Mutating a nanobody against a Bacillales tyrosine-protein phosphatase

The target is a tyrosine-protein phosphatase from Bacillales, or possibly one domain of it. Its binding site is mostly helical, with adjoining loop residues, and mixes charged and hydrophobic side chains.

Target sequence: MIDIHCHILPGIDDGAKNIEDSLNMARAAVKQGIHTIIATPHHQNSKYLNPKEDILLKVSELNEAIQEENISITILPGQETRIYGEILEDYNNNEILPLNHSNYLFIELPSGHVPRYTQQLLYDIQLQGLIPIIVHPERNQEIIERPEILFQFVEKGALTQVTAASISGAFGKKIKEFSFQLIDASLTHFLASDAHNISNRNFKVVEAFDLVEKRYGVDTVDMFLENAEYLVSGKSVFKDIPTKVKRKKILGIF

Starting nanobody: EVQLVESGGGLVQPGGSLRLSCAASGFKFSNYFMAWFRQAPGKEREGVSGIQPSVGTTYYADSVKGRFTISSDNAKNTVYLQMNSLRPEDTAVYYCARLLNVDGWYTGSGSVRYWGKGTLVTVSS

The two are predicted to dock like this:
């Protein structure tokens, strides 16, 4: 399988601290059945600045180390960009890196809110011929409280990526249940690890896909696995017509 | 519907050969890890061999290395196990399995949801 969201590059964000951590993450990914990772370091958040050229160098160096260690995995370049107003200016200045040099662009929202300019920026990104992917929307507090915000983004052409750890329950029951509500409503198009280490922020993709298969069947698992392949190849991904998130009914009176 | 159909089991003398086949349907064959497991009478089900059809990587239990060969025909969605130099301790029901990961096939501890019905291999003089 292909993992499109991973903090595996050494020493550049809150993921792998050094090359040995990166190699241990690569070995853990192979055990999960992953043969390809898109490295997506944080960029333009309050802590980390990782422009395209720095990422490309680190990906090349890590692939060399992986080959020397005979680890059966390939690292592709990518970036997890925190949303900000100048994304398109910086894209045109060669600082923003879509996943594997495709048209698919990761956008991270702040954890606590959705910036007011988000809808306009997502539209402008699409006018440039890019396809915005909102990462882990299930971990945004405003979206959890008002999921119709995400529905409007998806209805207008944005894609989303749900985190394997959210589905597995590592971020708690509330985020787990909301992740399933996003799948129910066709509001998410990719499932990826967002792995940072081999401990508390590990891959979890096998556990997550097993739960998805139990709940939705094999066709939903195949859709997520194939969408990752289509993304890497620069092809259009499968997407159903989105619906609004429905309230869960409790057994009893209603 | 996911289906795994094994064939090619039978009675063989020690030192003989058998070829097992597993026809898979109802899923994207190349998305997954395919494995052979076996269960001898009174023993736990154990991993024998595995393959990733998309990349062609193969895996073997130490007890079968050099004697067994796993392969796939991706156009036919079929996995094969060529068993040579068979021993009485190879007597078991052989199961085809579909997995998401490599880690579960070595120990029989993986979460395997889809099994074939099994095919009996008996190695006896």
């Amino acid at each position: 399988m292909i993992d499109i969201h991973c903090h595996i590059l050494p020493g550049i964000d809150d993921g792998a601290k050094n090359i040995e951590d990166s190699l241990n993450m690569a070995r853990a990914a192979v055990k999960q059945g992953i043969h390809t990772i898109i490295a997506t370091p944080h960029h333009q958040n309050s802590k980390y600045l990782n422009p395209k050229e720095d990422i490309l160098l680190k990906v090349s160096e890590l692939n060399e180390a992986i080959q020397e260690e005979n680890i059966s995995i390939t690292i592709l370049p990518g970036q997890e960009t925190r949303i900000y107003g100048e994304i398109l200016e910086d894209y045109n200045n060669n600082e923003i890196l879509p996943l594997n040099h495709s048209n698919y662009l990761f956008i991270e929202l702040p954890s606590g809110h959705v910036p007011r300019y988000t809808q306009q920026l997502l539209y402008d990104i699409q006018l440039q011929g890019l396809i915005p992917i909102i990462v882990h929307p299930e971990r945004n507090q405003e979206i959890i409280e008002r999921p119709e915000i995400l529905f409007q983004f998806v209805e207008k052409g944005a894609l989303t990526q749900v985190t394997a750890a959210s589905i597995s329950g590592a971020f708690g029951k509330k985020i787990k249940e909301f992740s399933f509500q996003l799948i129910d409503a066709s509001l998410t198009h990719f499932l990826a690890s967002d792995a940072h280490n081999i401990s508390n922020r590990n891959f979890k993709v096998v556990e997550a896909f097993d739960l998805v298969e139990k709940r939705y069947g094999v066709d939903t698992v195949d859709m997520f696995l194939e969408n990752a392949e289509y993304l890497v190849s620069g092809k259009s991904v499968f997407k159903d017509i989105p619906t609004k998130v429905k309230r869960k009914k409790i057994l009893g009176i209603f | 519907e996911v289906q795994l159909v094994e064939s090619g089991g039978g009675l063989v003398q020690p030192g003989g050969s058998l070829r097992l086949s597993c026809a898979a349907s109802g899923f994207k064959f190349s998305n997954y890890f395919m494995a052979w497991f076996r269960q001898a009478p009174g023993k736990e089900r154990e991993g024998v061999s595995g393959i990733q059809p998309s990349v062609g990587t193969t895996y073997y239990a130490d007890s079968v290395k050099g004697r067994f060969t796993i392969s796939s025909d991706n156009a036919k969605n079929t996995v094969y196990l060529q068993m040579n130099s068979l021993r009485p301790e190879d007597t078991a029901v052989y199961y085809c399995a579909r997995l998401l990961n490599v880690d579960g096939w070595y120990t029989g501890s993986g979460s395997v949801r889809y099994w074939g019905k099994g095919t009996l291999v008996t190695v006896s003089s």

All structures and binding effects here are computed predictions rather than measurements. Residues are numbered sequentially along each chain, not by an antibody scheme. Each candidate carries one nanobody mutation and is compared with the baseline, the best design so far.

Q: How would you classify the predicted effect of Lys28→His on affinity: enhancing, neutral or detrimental?

A: Neutral, so the baseline stays. This CDR1 position keeps its backbone hydrogen bond to target Asp222. Histidine adds a hydrogen bond to target Glu226, while binder Asn31 loses one to Asp222, so the changes may cancel.

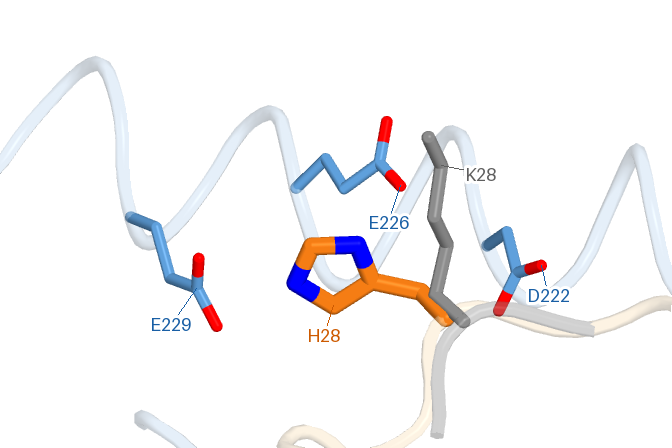
Lys28→His near target Asp222, Glu226 and Glu229, with the old side chain gray, the new one orange and target residues blue. In every panel, a dashed line is a polar contact in that particular model; the text follows the consensus of the predictions, so the two can differ.

Q: Does Asp103→Glu damage the modelled interface?

A: No, binding is predicted to hold, and the baseline stays. In CDR3, aspartate rests against target Lys31. The longer glutamate only grazes that lysine but preserves the negative charge nearby.

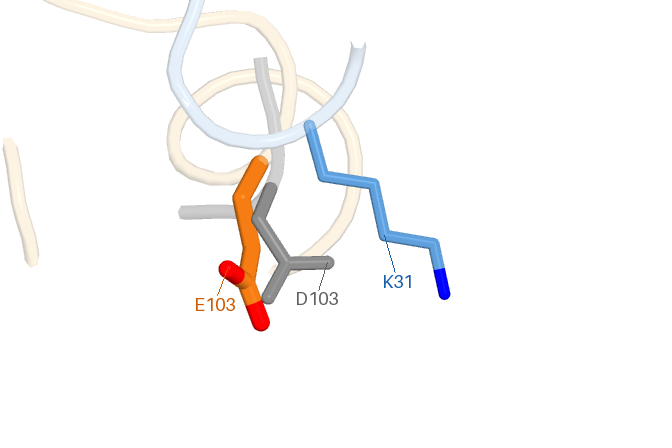
Asp103→Glu beside target Lys31.

Q: Is Val102→Ile expected to increase affinity?

A: No; little change is expected, and valine stays. This CDR3 residue trades a backbone hydrogen bond with target Lys31 for faint contact with target Val30 and Lys31. New packing of binder Phe33 against target Gly33 may compensate.

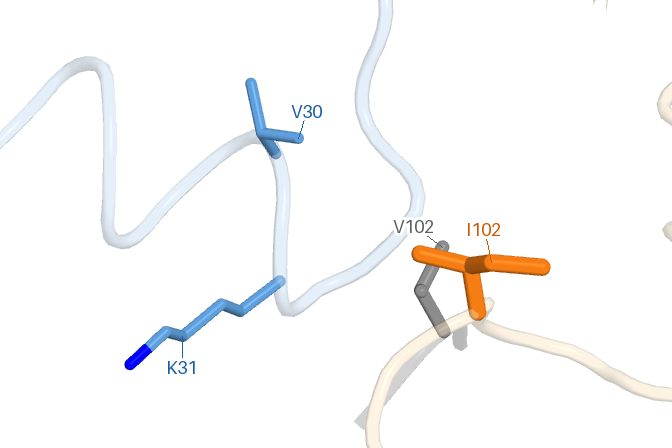
Val102→Ile beside target Val30 and Lys31.

Q: Is the predicted effect of Asp103→Asn enhancing, neutral or detrimental?

A: Strongly detrimental, so aspartate stays. The model no longer places the nanobody with confidence. Asparagine is similar in size but uncharged, and glutamate is tolerated, suggesting that negative charge matters next to target Lys31.

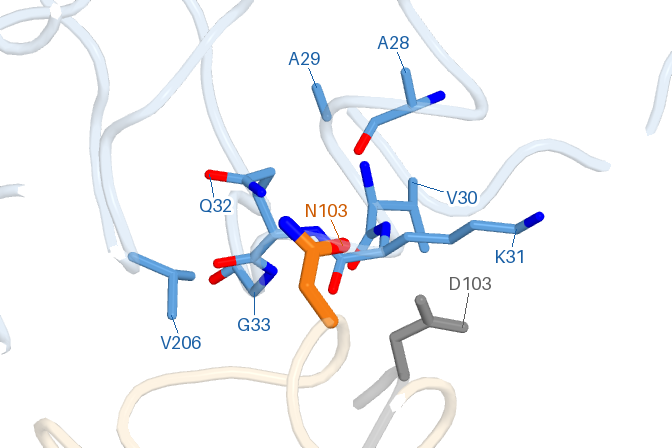
Asp103→Asn laid onto the earlier design's pose, near target Val30, Lys31, Gln32 and Gly33.

Q: Would Ser54→Ala harm the modelled interface?

A: No, it is predicted to benefit binding, and this candidate becomes the baseline. Both side chains only brush target His35 from CDR2, so the contacts do not explain the gain. Shedding a hydroxyl that lacks a partner is one possibility.

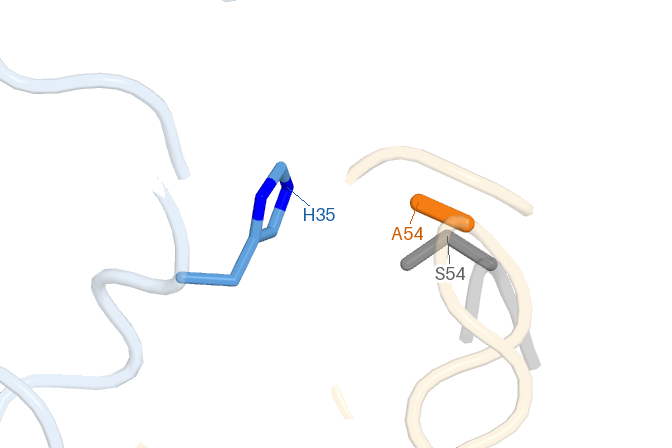
Ser54→Ala beside target His35.

Q: Is Arg113→Asn expected to raise affinity?

A: No; a large decrease is expected, and arginine stays. From CDR3, it forms salt bridges with target Asp210 and Glu213 and hydrogen-bonds to the Asp210 backbone, despite the like charge of target Lys214 nearby. Asparagine has neither the reach nor the charge, which probably explains why no reliable binding position emerges.

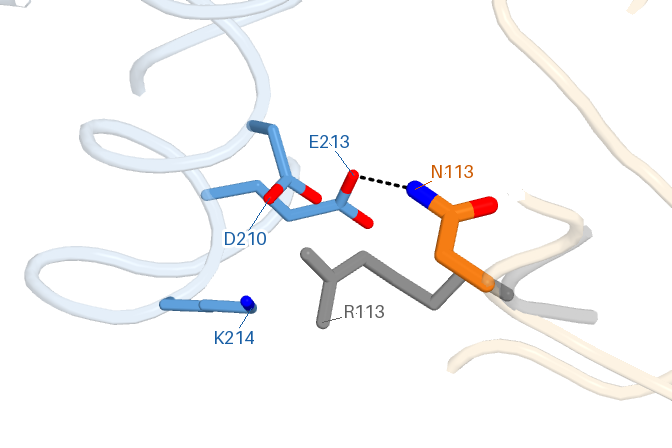
Arg113→Asn near target Asp210, Glu213 and Lys214.

Q: How would you classify Tyr32→Thr for predicted affinity: enhancing, neutral or detrimental?

A: Strongly detrimental, so tyrosine stays. This CDR1 side chain lies against target Val221, Asp222 and Leu225 and hydrogen-bonds to Asp222. With threonine, the arrangement of the complex becomes uncertain. It has a hydroxyl too, but presumably cannot replace the ring's surface and reach.

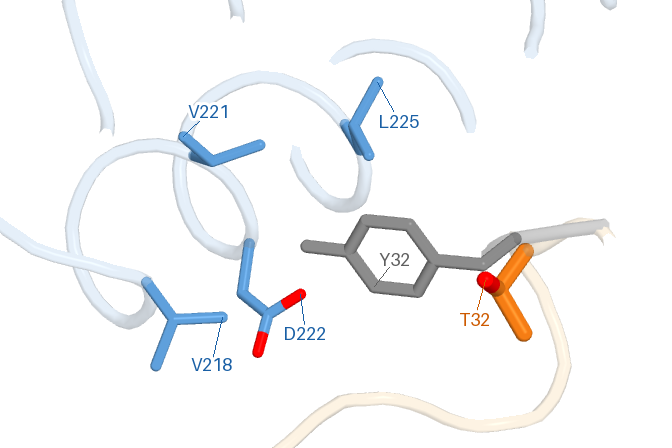
Tyr32→Thr laid onto the earlier design's pose, near target Val218, Val221, Asp222 and Leu225.

Q: Can you tell whether Asn31→Leu damages the modelled interface?

A: It does not; binding is predicted to improve, and leucine joins the baseline. In CDR1, asparagine hydrogen-bonds to target Asp222 and touches target Leu225. Leucine gives up that bond but packs against target Asp222, Leu225, Glu226 and Glu229. Covering Leu225 and the carbon portions of its acidic neighbors seems worth more.

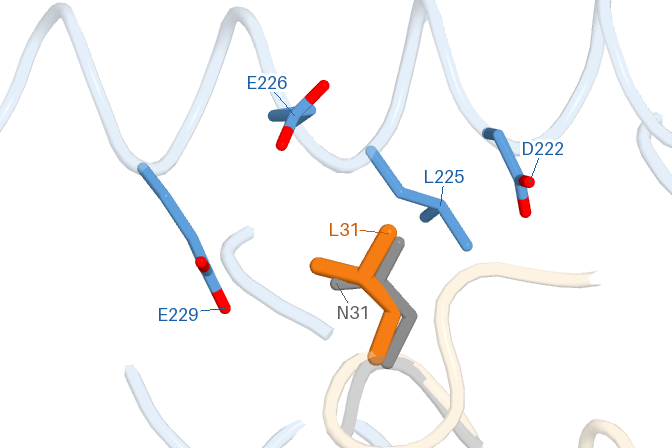
Asn31→Leu among target Asp222, Leu225, Glu226 and Glu229.

Q: Is Leu100→Ile expected to increase affinity?

A: No; a large decrease is expected, and leucine stays. It sits in CDR3 against target Val206, Phe209 and Asp210. Isoleucine retains only Phe209, and binder Tyr114 loses its hydrogen bond to target Glu213. Branching closer to the backbone apparently fits this patch poorly.

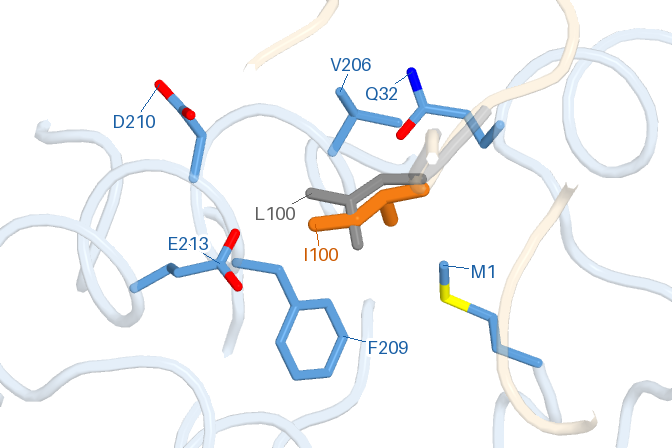
Leu100→Ile near target Val206, Phe209, Asp210 and Glu213.

Q: Is the predicted effect of Phe27→Met enhancing, neutral or detrimental?

A: Enhancing, and methionine enters the baseline. Either residue makes only marginal contact from CDR1 with target Val218 and Asp222. Binder Val102 gains packing against target Gly33, so the benefit may be indirect; the local contacts do not account for it.

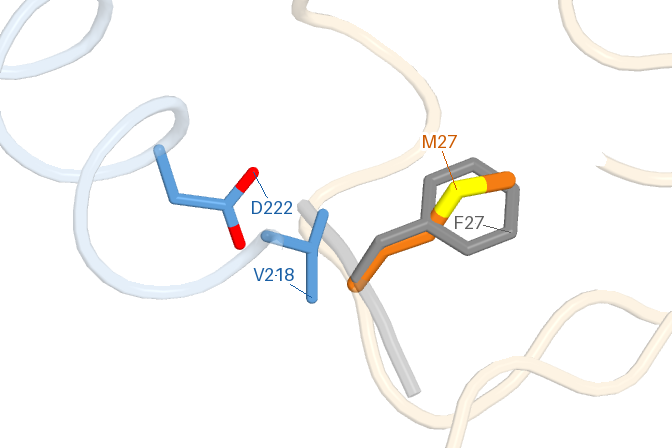
Phe27→Met near target Val218 and Asp222.

Q: Does Asn101→Phe damage the modelled interface?

A: Yes, binding is predicted to suffer, so asparagine stays. Both residues meet target Gln32 and Val206 from CDR3. The bulky ring finds no new partner, and binder Tyr32 loses packing against target Asp222, perhaps because the nanobody shifts to accommodate it.

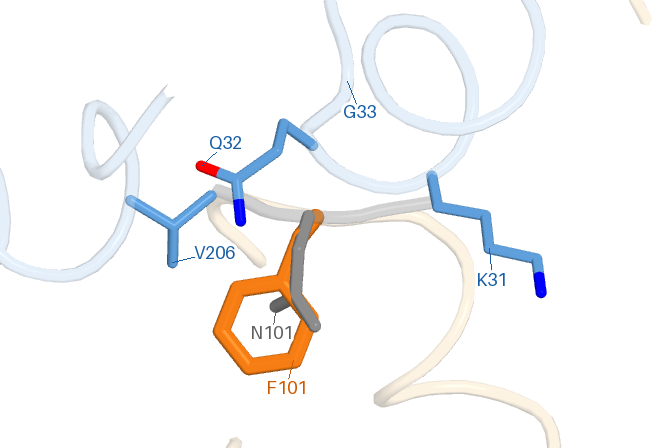
Asn101→Phe near target Lys31, Gln32, Gly33 and Val206.

Q: Is Val55→Ser expected to raise affinity?

A: No; a decrease is expected, and valine stays. This CDR2 position still touches target His35, and binder Gln52 now does too, but binder Val102 loses packing against target Lys31 and Gly33. The larger, nonpolar valine may seat this edge better.

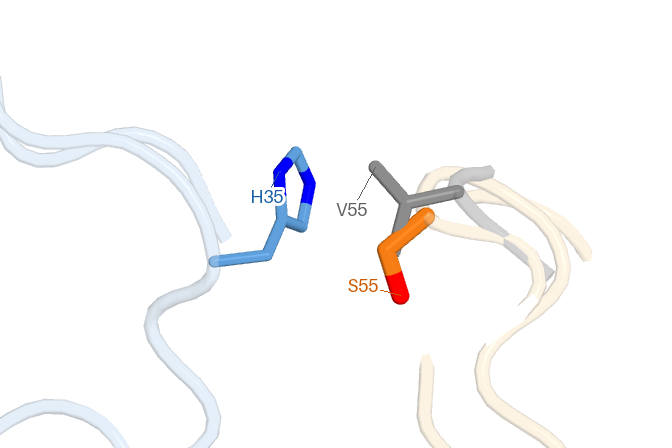
Val55→Ser beside target His35.

Q: How would you classify Leu100→Arg for predicted affinity: enhancing, neutral or detrimental?

A: Strongly detrimental, so leucine stays. Arginine gains a salt bridge with target Asp210 but abandons target Val206 and Phe209. Binder Leu31, Tyr32 and Asn101 also lose contacts. Together with the isoleucine result, this suggests that the position needs a well-fitted hydrophobic side chain.

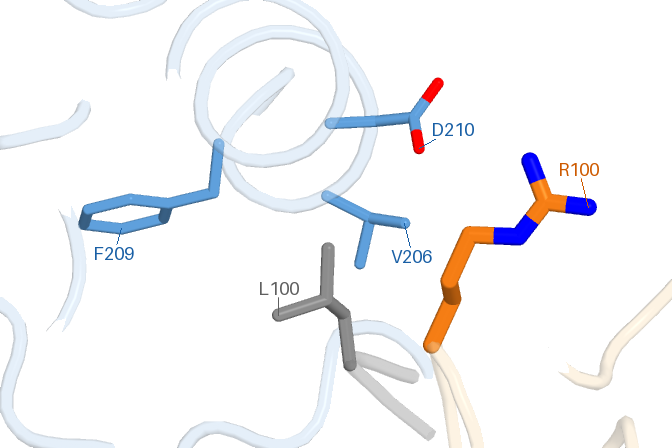
Leu100→Arg near target Val206, Phe209 and Asp210.

Q: Would Lys28→Arg harm the modelled interface?

A: No, binding is predicted to hold, and the baseline keeps lysine. Arginine preserves the backbone hydrogen bond to target Asp222 and adds salt bridges with target Glu226 and Glu229, while binder Val102 loses contact with target Gly33. The bridges may add little because water competes for surface charges.

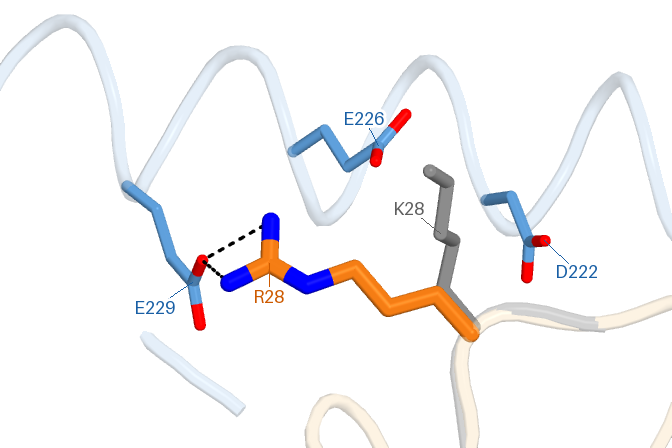
Lys28→Arg near target Asp222, Glu226 and Glu229.

Q: Is Tyr59→Arg expected to increase affinity?

A: No; a decrease is expected, and tyrosine stays. Both residues merely skim target Val30 from CDR2, so direct contacts explain little. Binder Tyr32 and Val102 lose packing against target Asp222 and Gly33, respectively, hinting at an indirect effect.

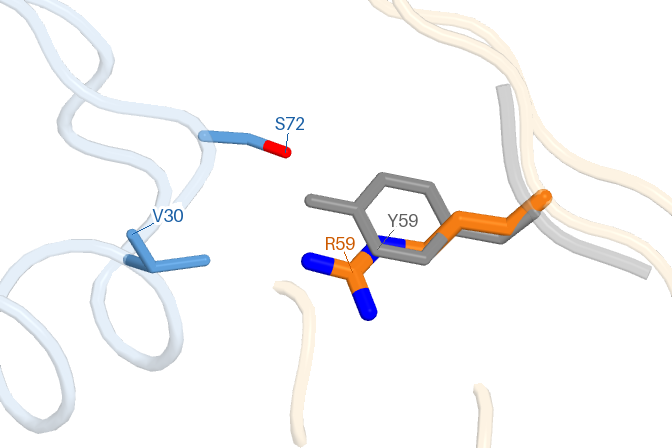
Tyr59→Arg near target Val30 and Ser72.

Q: Is the predicted effect of Arg98→Ile enhancing, neutral or detrimental?

A: Strongly detrimental, so arginine stays. Its salt bridge from CDR3 to target Glu213 disappears, and isoleucine makes no consistent target contact. Binder Leu100 also slips from target Val206 and Asp210 toward target Met1, suggesting that arginine helps position the loop.

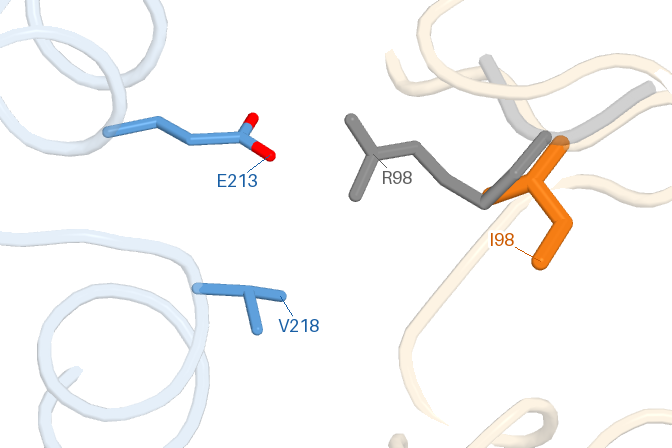
Arg98→Ile near target Glu213 and Val218.

Q: Does Arg98→Leu damage the modelled interface?

A: Yes, binding is predicted to suffer, though less than with isoleucine, and arginine stays. Leucine likewise finds no lasting target partner, and binder Leu100 shifts similarly. The missing bridge to target Glu213 plausibly explains both losses, but the contacts do not explain their different sizes.

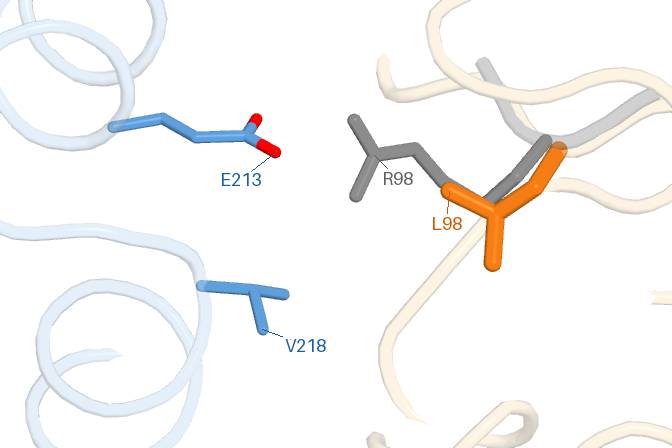
Arg98→Leu near target Glu213 and Val218.

The best design combines Phe27→Met + Asn31→Leu + Ser54→Ala. It is predicted to bind far better than the starting nanobody, with a confidently modelled interface.

Final nanobody: EVQLVESGGGLVQPGGSLRLSCAASGMKFSLYFMAWFRQAPGKEREGVSGIQPAVGTTYYADSVKGRFTISSDNAKNTVYLQMNSLRPEDTAVYYCARLLNVDGWYTGSGSVRYWGKGTLVTVSS

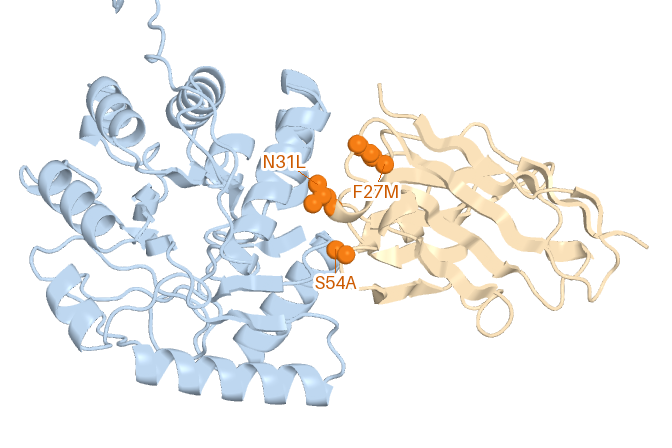
The whole final complex, with the target pale blue, the binder pale orange and the side chains that differ from the start as orange spheres.

So what does this target want? The predictions favor arginines at binder positions 98 and 113 facing target Glu213, with Arg113 also reaching target Asp210. They favor leucine at 100 against target Val206 and Phe209, tyrosine at 32 and leucine at 31 over target Asp222 and Leu225, and an acidic residue at 103 beside target Lys31.

Toward the edges, they favor small nonpolar residues at binder positions 54 and 55 near target His35 and, for less clear reasons, methionine at 27 and tyrosine at 59. Binder position 28 tolerates lysine, histidine or arginine, and 102 accepts valine or isoleucine.

The predictions argue against removing the charges at binder positions 98, 103 and 113, shrinking Tyr32, placing a bulky ring at 101, or giving up the fit of Leu100, even for a new salt bridge.